Scientist: What is the target?

Colleague: A DUF4160 domain-containing protein from Cyanobacteriota, possibly just one domain of it. The site combines a helical face with neighboring strands and loops.

Scientist: Here is the target sequence: MKVLEDLKKNLFVYIYTNDHIPCHVHVFKGRKNDTNQKEVKINIGSEEERPSVVVANPNMKNKDIIDALKLVAANQEMLLRKWQEIHGIQELGD

And the starting nanobody: QVQLQESGGGLVQAGGSLRLSCAASGNISSIYLMGWYRQAPGKEREFVAAILGPVDTFYADSVKGRFTISRDNAKNTVYLQMNSLKPEDTAVYYCASIDEEYWGQGTQVTVSS

The two are predicted to dock like this:
């Protein structure tokens, strides 16, 4: 599910229904294509923890990774809420 | 235009610490956004850390809590303090501008078990 986008940076943020904790998003640069997917997986973090990179595809440029990190950081609270709405796991884990 | 030189690599035992330095020279106006990257033999280059201003730092999950990126603007130098080193941290470490226009030559870090 696409949950956030930054059209000026051409970034699109997804939360997948089959993902597991720790809470993370998949950020894409541009449209998917079969041969050159630009993706970075980012731990959303928490109120006390900045977002961090889990893994980036090799063709994701450094600037795009950083722009993705900044986008996630600016929207951290909303993304955590969306993640919980989609998965419902953190409420049950306590 | 801009030249980046890493230093501070070497051999260290697991659990040890190293501090890498990335000194910038030349027309340095483009180096405010800097990062550290690493590449182990047979693996893809991976993101380690970035510094984007006085409070904006980001890390890879694998180094978070162990590594600290910092900058000394008076010396035009970016640092990577690496604590609690693991054999998995063994790699050539590169500093680079975020736009990837400028890269250092790399410094070897080897962590023995």
């Amino acid at each position: 599910m696409k949950v956030l986008e930054d059209l000026k940076k051409n970034l699109f943020v997804y939360i997948y229904t089959n993902d597991h904790i720790p809470c993370h998003v998949h950020v894409f640069k541009g449209r998917k294509n079969d041969t050159n997917q630009k993706e970075v997986k980012i731990n959303i973090g928490s109120e006390e923890e900045r977002p961090s990179v889990v893994v980036a595809n090799p063709n994701m440029k450094n600037k795009d990774i950083i722009d993705a990190l900044k986008l996630v950081a600016a929207n951290q609270e909303m993304l955590l809420r969306k993640w919980q709405e989609i998965h419902g796991i953190q409420e049950l884990g306590d | 235009q801009v030249q980046l030189q890493e230093s501070g690599g070497g051999l260290v035992q697991a659990g040890g610490s190293l501090r890498l330095s990335c000194a910038a020279s030349g027309n340095i106006s483009s180096i405010y956004l800097m990062g550290w990257y690493r590449q182990a033999p047979g693996k893809e280059r991976e993101f380690v850390a970035a510094i984007l201003g006085p409070v904006d730092t980001f890390y890879a999950d694998s180094v978070k809590g162990r590594f600290t990126i910092s900058r000394d603007n008076a010396k035009n130098t970016v640092y990577l303090q690496m604590n609690s080193l693991k054999p998995e941290d063994t790699a050539v470490y590169y500093c680079a501008s975020i736009d990837e226009e400028y890269w250092g030559q790399g410094t070897q870090v080897t962590v023995s078990s």

How do they fit together?

Colleague: The complexes are models, so every binding outcome is a prediction, not a measurement. Numbering runs sequentially along each chain, without an antibody scheme.

The binder's Phe47, Leu52, Phe58 and Ile98 cover the target's helical face around Ile66, Leu69 and Lys70. The binder's Tyr59 and Asp61 form backbone hydrogen bonds with target Val53, while its Asp56 and Lys64 make salt bridges to target Arg50 and Glu49, respectively.

Scientist: With that as the baseline, what do the binder mutations D56T and T57I do?

Colleague: Predicted affinity decreases sharply, and the mutant has no reliable placement. In CDR2, threonine cannot keep Asp56's salt bridge to target Arg50, which Thr57 only grazes. Charge loss may matter, but the two effects are inseparable here.

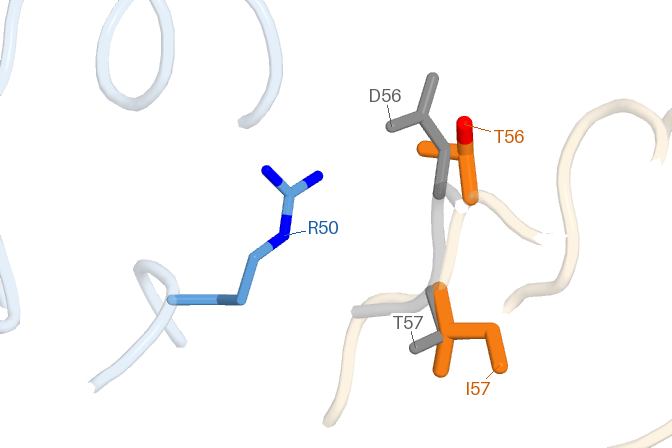
D56T and T57I near target Arg50, with old side chains gray, new ones orange and target residues blue. Dashes in these pictures mark polar contacts in a single prediction; the discussion ignores those that don't recur across predictions.

Scientist: What about L52K with F58V?

Colleague: The pair is predicted to be very harmful, leaving the docking uncertain. Binder Leu52 rests against target Ile66 and Lys70, and binder Phe58 spans target Arg50, Pro51, Leu69, Lys70 and Ala73. Lysine brings like charge toward Lys70 and valine covers less surface, so either could be responsible.

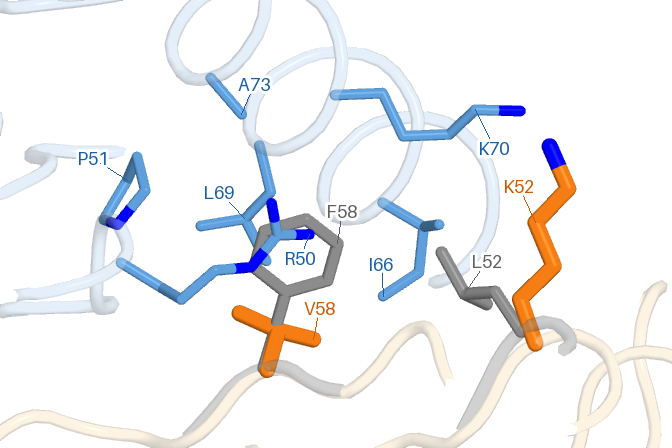
L52K and F58V with target Arg50, Pro51, Ile66, Leu69, Lys70 and Ala73.

Scientist: And L52Y alone?

Colleague: It is predicted to impair binding severely, with no dependable arrangement emerging. The space against target Ile66 and Lys70 may suit leucine's compact shape better than a long ring with a polar tip.

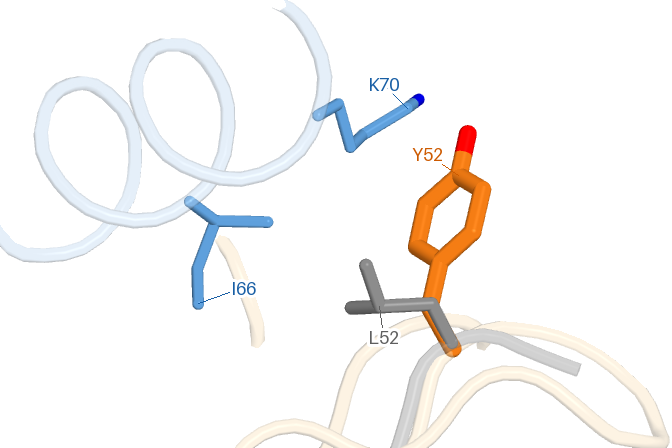
L52Y beside target Ile66 and Lys70.

Scientist: How do D56W and I98T fare?

Colleague: Predicted affinity decreases steeply, and the mutant's position is unresolved. Tryptophan gives up the charge pairing with target Arg50. In CDR3, Ile98 lies against target Lys63 and Ile66 and bonds to Lys63 through the backbone. Threonine could keep that bond but offers less nonpolar surface.

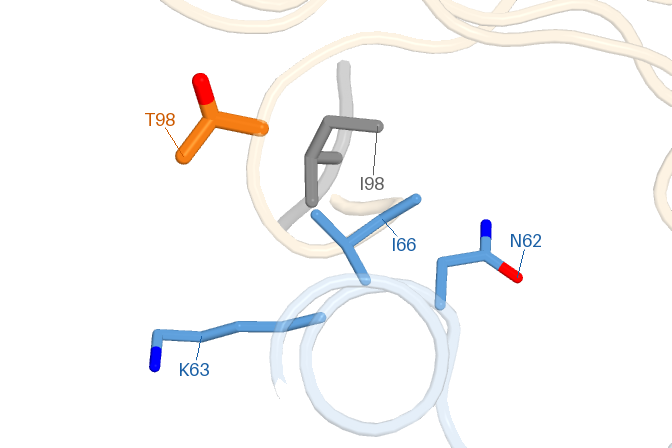
I98T with target Asn62, Lys63 and Ile66.

Scientist: What happens with L52M and F58I?

Colleague: They are predicted to diminish binding greatly, without a trustworthy complex. Both remain hydrophobic, so I infer that shape also matters against the target helix, though neither mutation can be singled out.

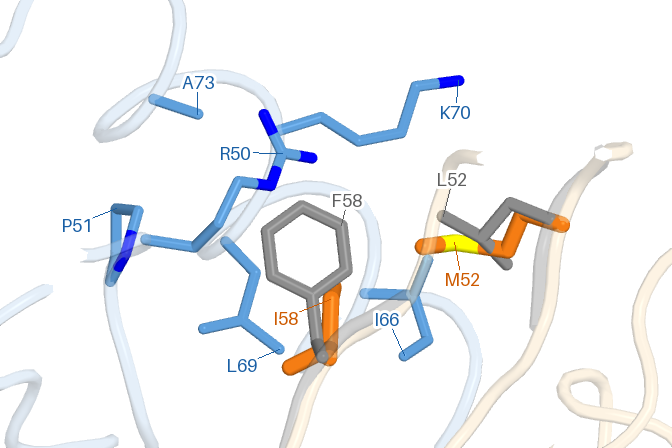
L52M and F58I with target Arg50, Pro51, Ile66, Leu69, Lys70 and Ala73.

Scientist: And S97D, in CDR3?

Colleague: Predicted affinity increases, making this the baseline. Ser97 only brushes target Asn62, and aspartate finds no lasting partner. Elsewhere, binder Leu33 settles against target Ile66, while binder Tyr37 loses its hydrogen bond to target Asn62. The contacts don't clearly explain the gain.

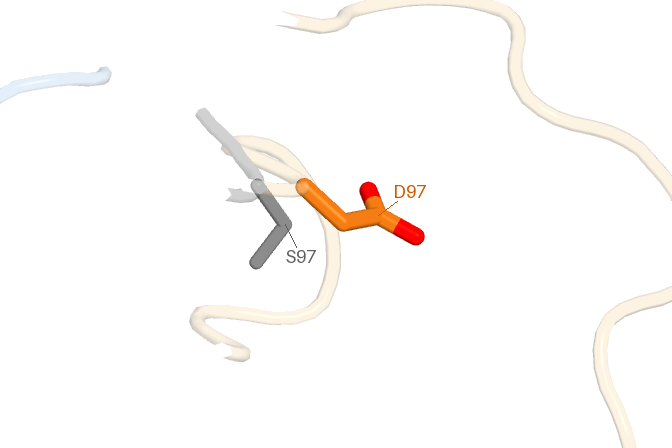
S97D, with no target residue close enough to show.

Scientist: What does F58W do on top of that?

Colleague: It is predicted to be strongly harmful. Binder Phe58 sits against target Arg50, Leu69, Lys70 and Ala73, whereas the tryptophan mutant cannot be placed reliably. The larger ring may fit poorly in this background.

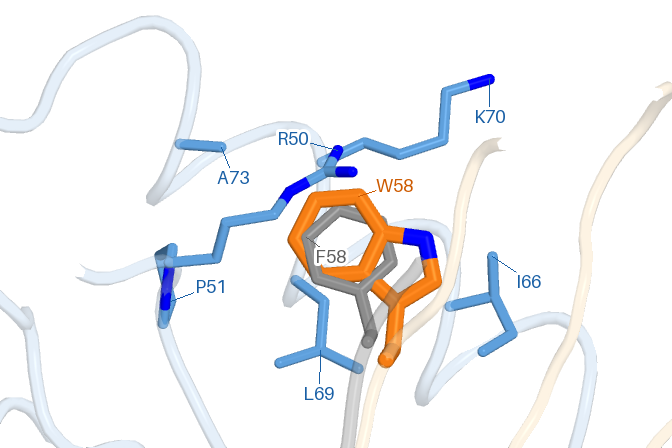
F58W with target Arg50, Pro51, Ile66, Leu69, Lys70 and Ala73.

Scientist: What about L33W, in CDR1?

Colleague: Predicted affinity decreases substantially. Leucine touches target Ile66, but tryptophan leans on Lys70 instead. Binder Lys64 and Ile98 also lose their packing against target Glu49 and Asn62, respectively, suggesting that the bulk shifts the interface.

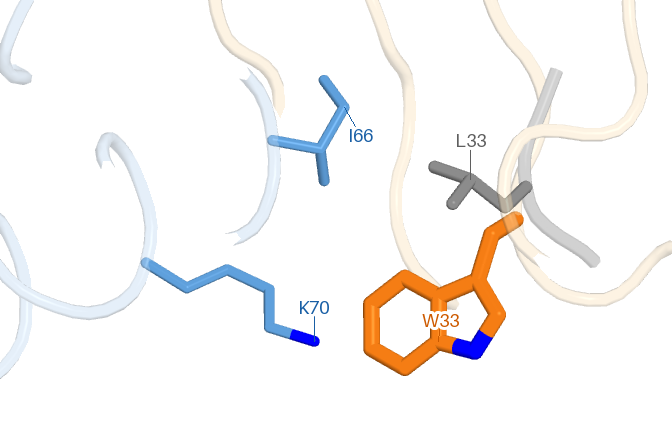
L33W beside target Ile66 and Lys70.

Scientist: And D56T by itself?

Colleague: That is predicted to impair binding heavily, leaving no convincing docked structure. Asp56 makes only glancing contact with target Arg50 in this baseline, but its negative charge may still help at a distance.

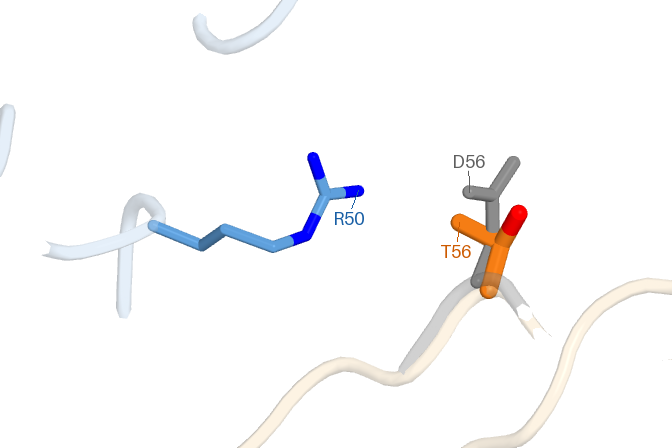
D56T near target Arg50.

Scientist: How about S30G with E100D?

Colleague: Together they are predicted to diminish binding markedly. Neither position, in CDR1 or CDR3, holds a persistent target contact before or after. Binder Leu52 comes off target Ile66, and binder Trp103 off target Asn62. Altered loop shape is possible, but the cause is unclear.

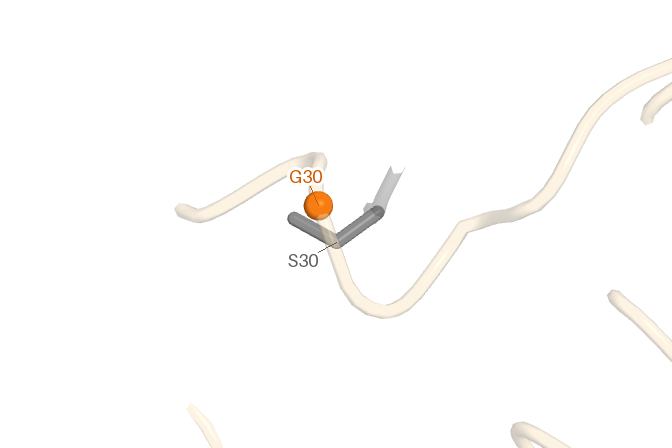
S30G, with no target residue near enough to draw.

Scientist: What do D56E and F58W do together?

Colleague: Predicted affinity decreases drastically, and the binding geometry is uncertain. Glutamate keeps the charge near target Arg50 but lengthens the side chain. F58W alone is already predicted to be very harmful in this baseline, so we learn little about glutamate.

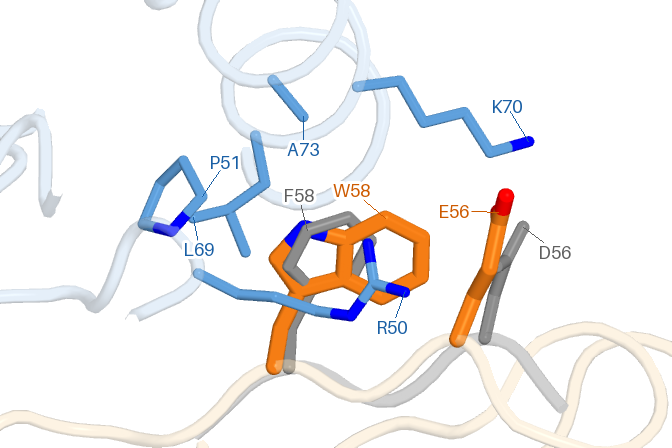
D56E and F58W with target Arg50, Pro51, Leu69, Lys70 and Ala73.

Scientist: And A50E, in CDR2?

Colleague: It is predicted to be highly harmful, with no credible placement. Binder Ala50 just reaches target Ile66, so glutamate probably forces a larger, charged group against a hydrophobic surface.

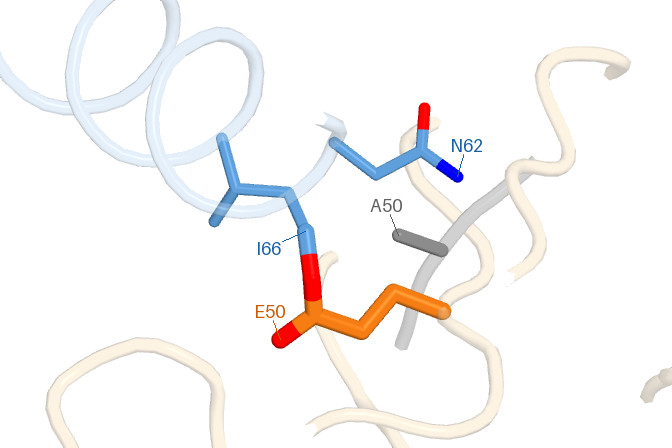
A50E near target Asn62 and Ile66.

Scientist: What about L33D?

Colleague: It is predicted to boost binding and joins Asp97 in the baseline. Leucine's contact with target Ile66 disappears, and aspartate has no consistent partner. Binder Glu100 now nestles against target Asn62 and hydrogen-bonds to it, including its backbone, while binder Ile98 and Trp103 lose their packing there. A smaller residue may permit that rearrangement, or its charge may complement the lysine-bearing helix.

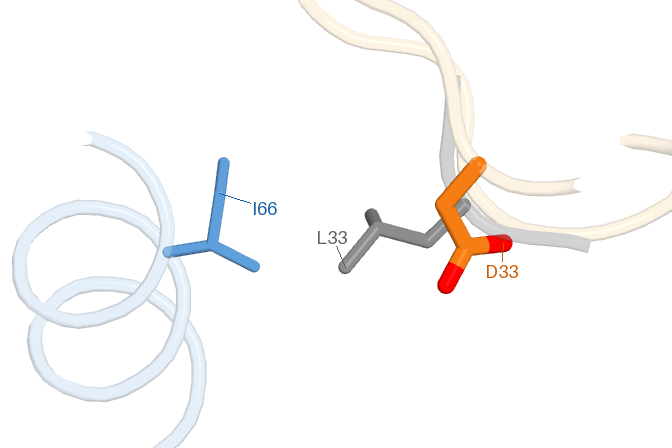
L33D near target Ile66.

Scientist: And F58H?

Colleague: Predicted affinity decreases by a wide margin. Phenylalanine contacts target Arg50, Leu69 and Lys70, whereas histidine keeps Leu69, picks up Ile66 and loses the others. The smaller, more polar ring seems less able to span this patch.

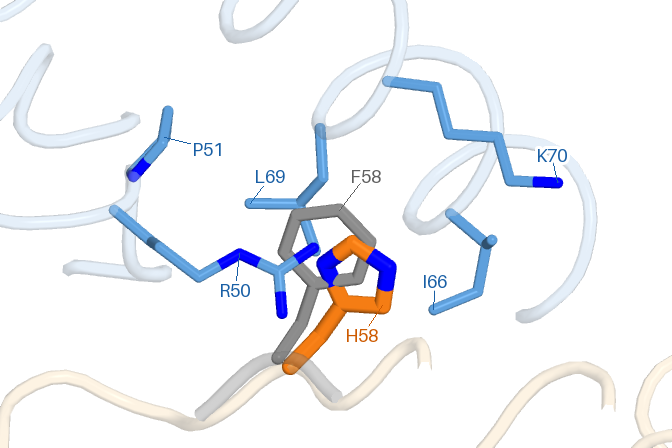
F58H with target Arg50, Pro51, Ile66, Leu69 and Lys70.

Scientist: What about F58W with D97S?

Colleague: The combination is predicted to improve binding and becomes the baseline, retaining Asp33. Trp58 keeps phenylalanine's contacts and extends to target Ala73. Position 97 stays without a regular partner, and binder Glu100 loses a hydrogen bond to target Asn62. Broader coverage may help, but neither mutation earns sole credit. Tryptophan's changed fortunes could depend on Asp33, Ser97 or both.

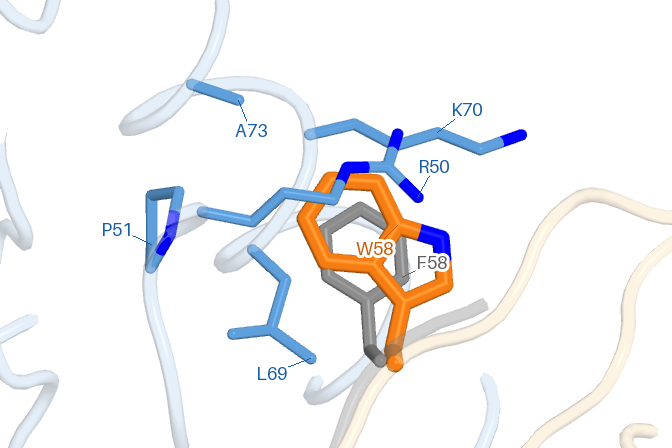
F58W with target Arg50, Pro51, Leu69, Lys70 and Ala73.

Scientist: And E100D alone?

Colleague: It is predicted to be harmless but no real help, so the baseline stands. Glu100 lies against target Asn62 and bonds to its backbone, while the shorter aspartate hardly reaches it. New backbone hydrogen bonds, from binder Ser97 to target Asn62 and binder Ile98 to target Lys63, may compensate.

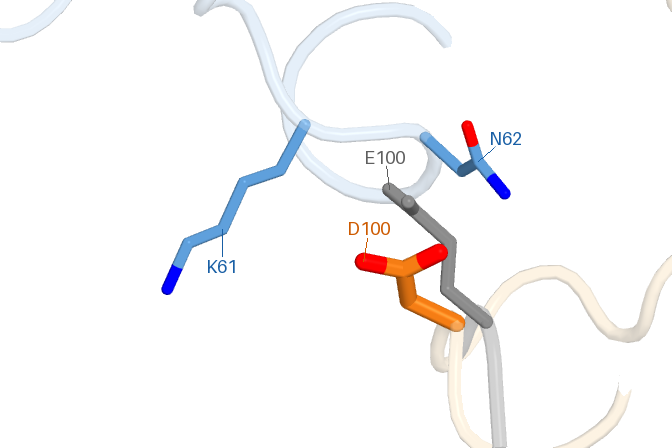
E100D near target Lys61 and Asn62.

Scientist: Which design comes out best overall?

Colleague: The one differing from the start by L33D and F58W. It is predicted to bind far better, with a confidently modeled interface.

Its sequence is: QVQLQESGGGLVQAGGSLRLSCAASGNISSIYDMGWYRQAPGKEREFVAAILGPVDTWYADSVKGRFTISRDNAKNTVYLQMNSLKPEDTAVYYCASIDEEYWGQGTQVTVSS

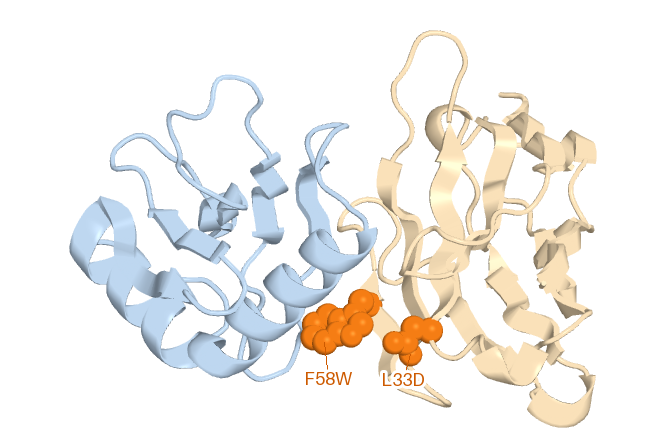
The final complex, with the target pale blue, the binder pale orange and side chains differing from the start as orange spheres.

Scientist: So what does this target want from a binder?

Colleague: The predictions favor well-fitted hydrophobic coverage of its helix: binder Phe47, Leu52 and Ile98 around target Ile66, and a large aromatic at binder position 58 across target Arg50, Leu69, Lys70 and Ala73. Tryptophan is favored there only in the design with Asp33 and Ser97.

Around that patch, they favor binder Asp56 opposite target Arg50, and aspartate over leucine at binder position 33. The best model also keeps polar anchors that no mutation probes: binder Tyr59 and Asp61 along the target strand, binder Lys64 at target Glu49, and binder Tyr37 at target Asn62. Binder position 100 accepts either acidic residue in that design.

They disfavor bulky rings at binder positions 33 and 52, glutamate at 50, losing the charge at 56, and histidine at 58. Mutants with small aliphatic residues at 58 also fare poorly, though always alongside changes at 52.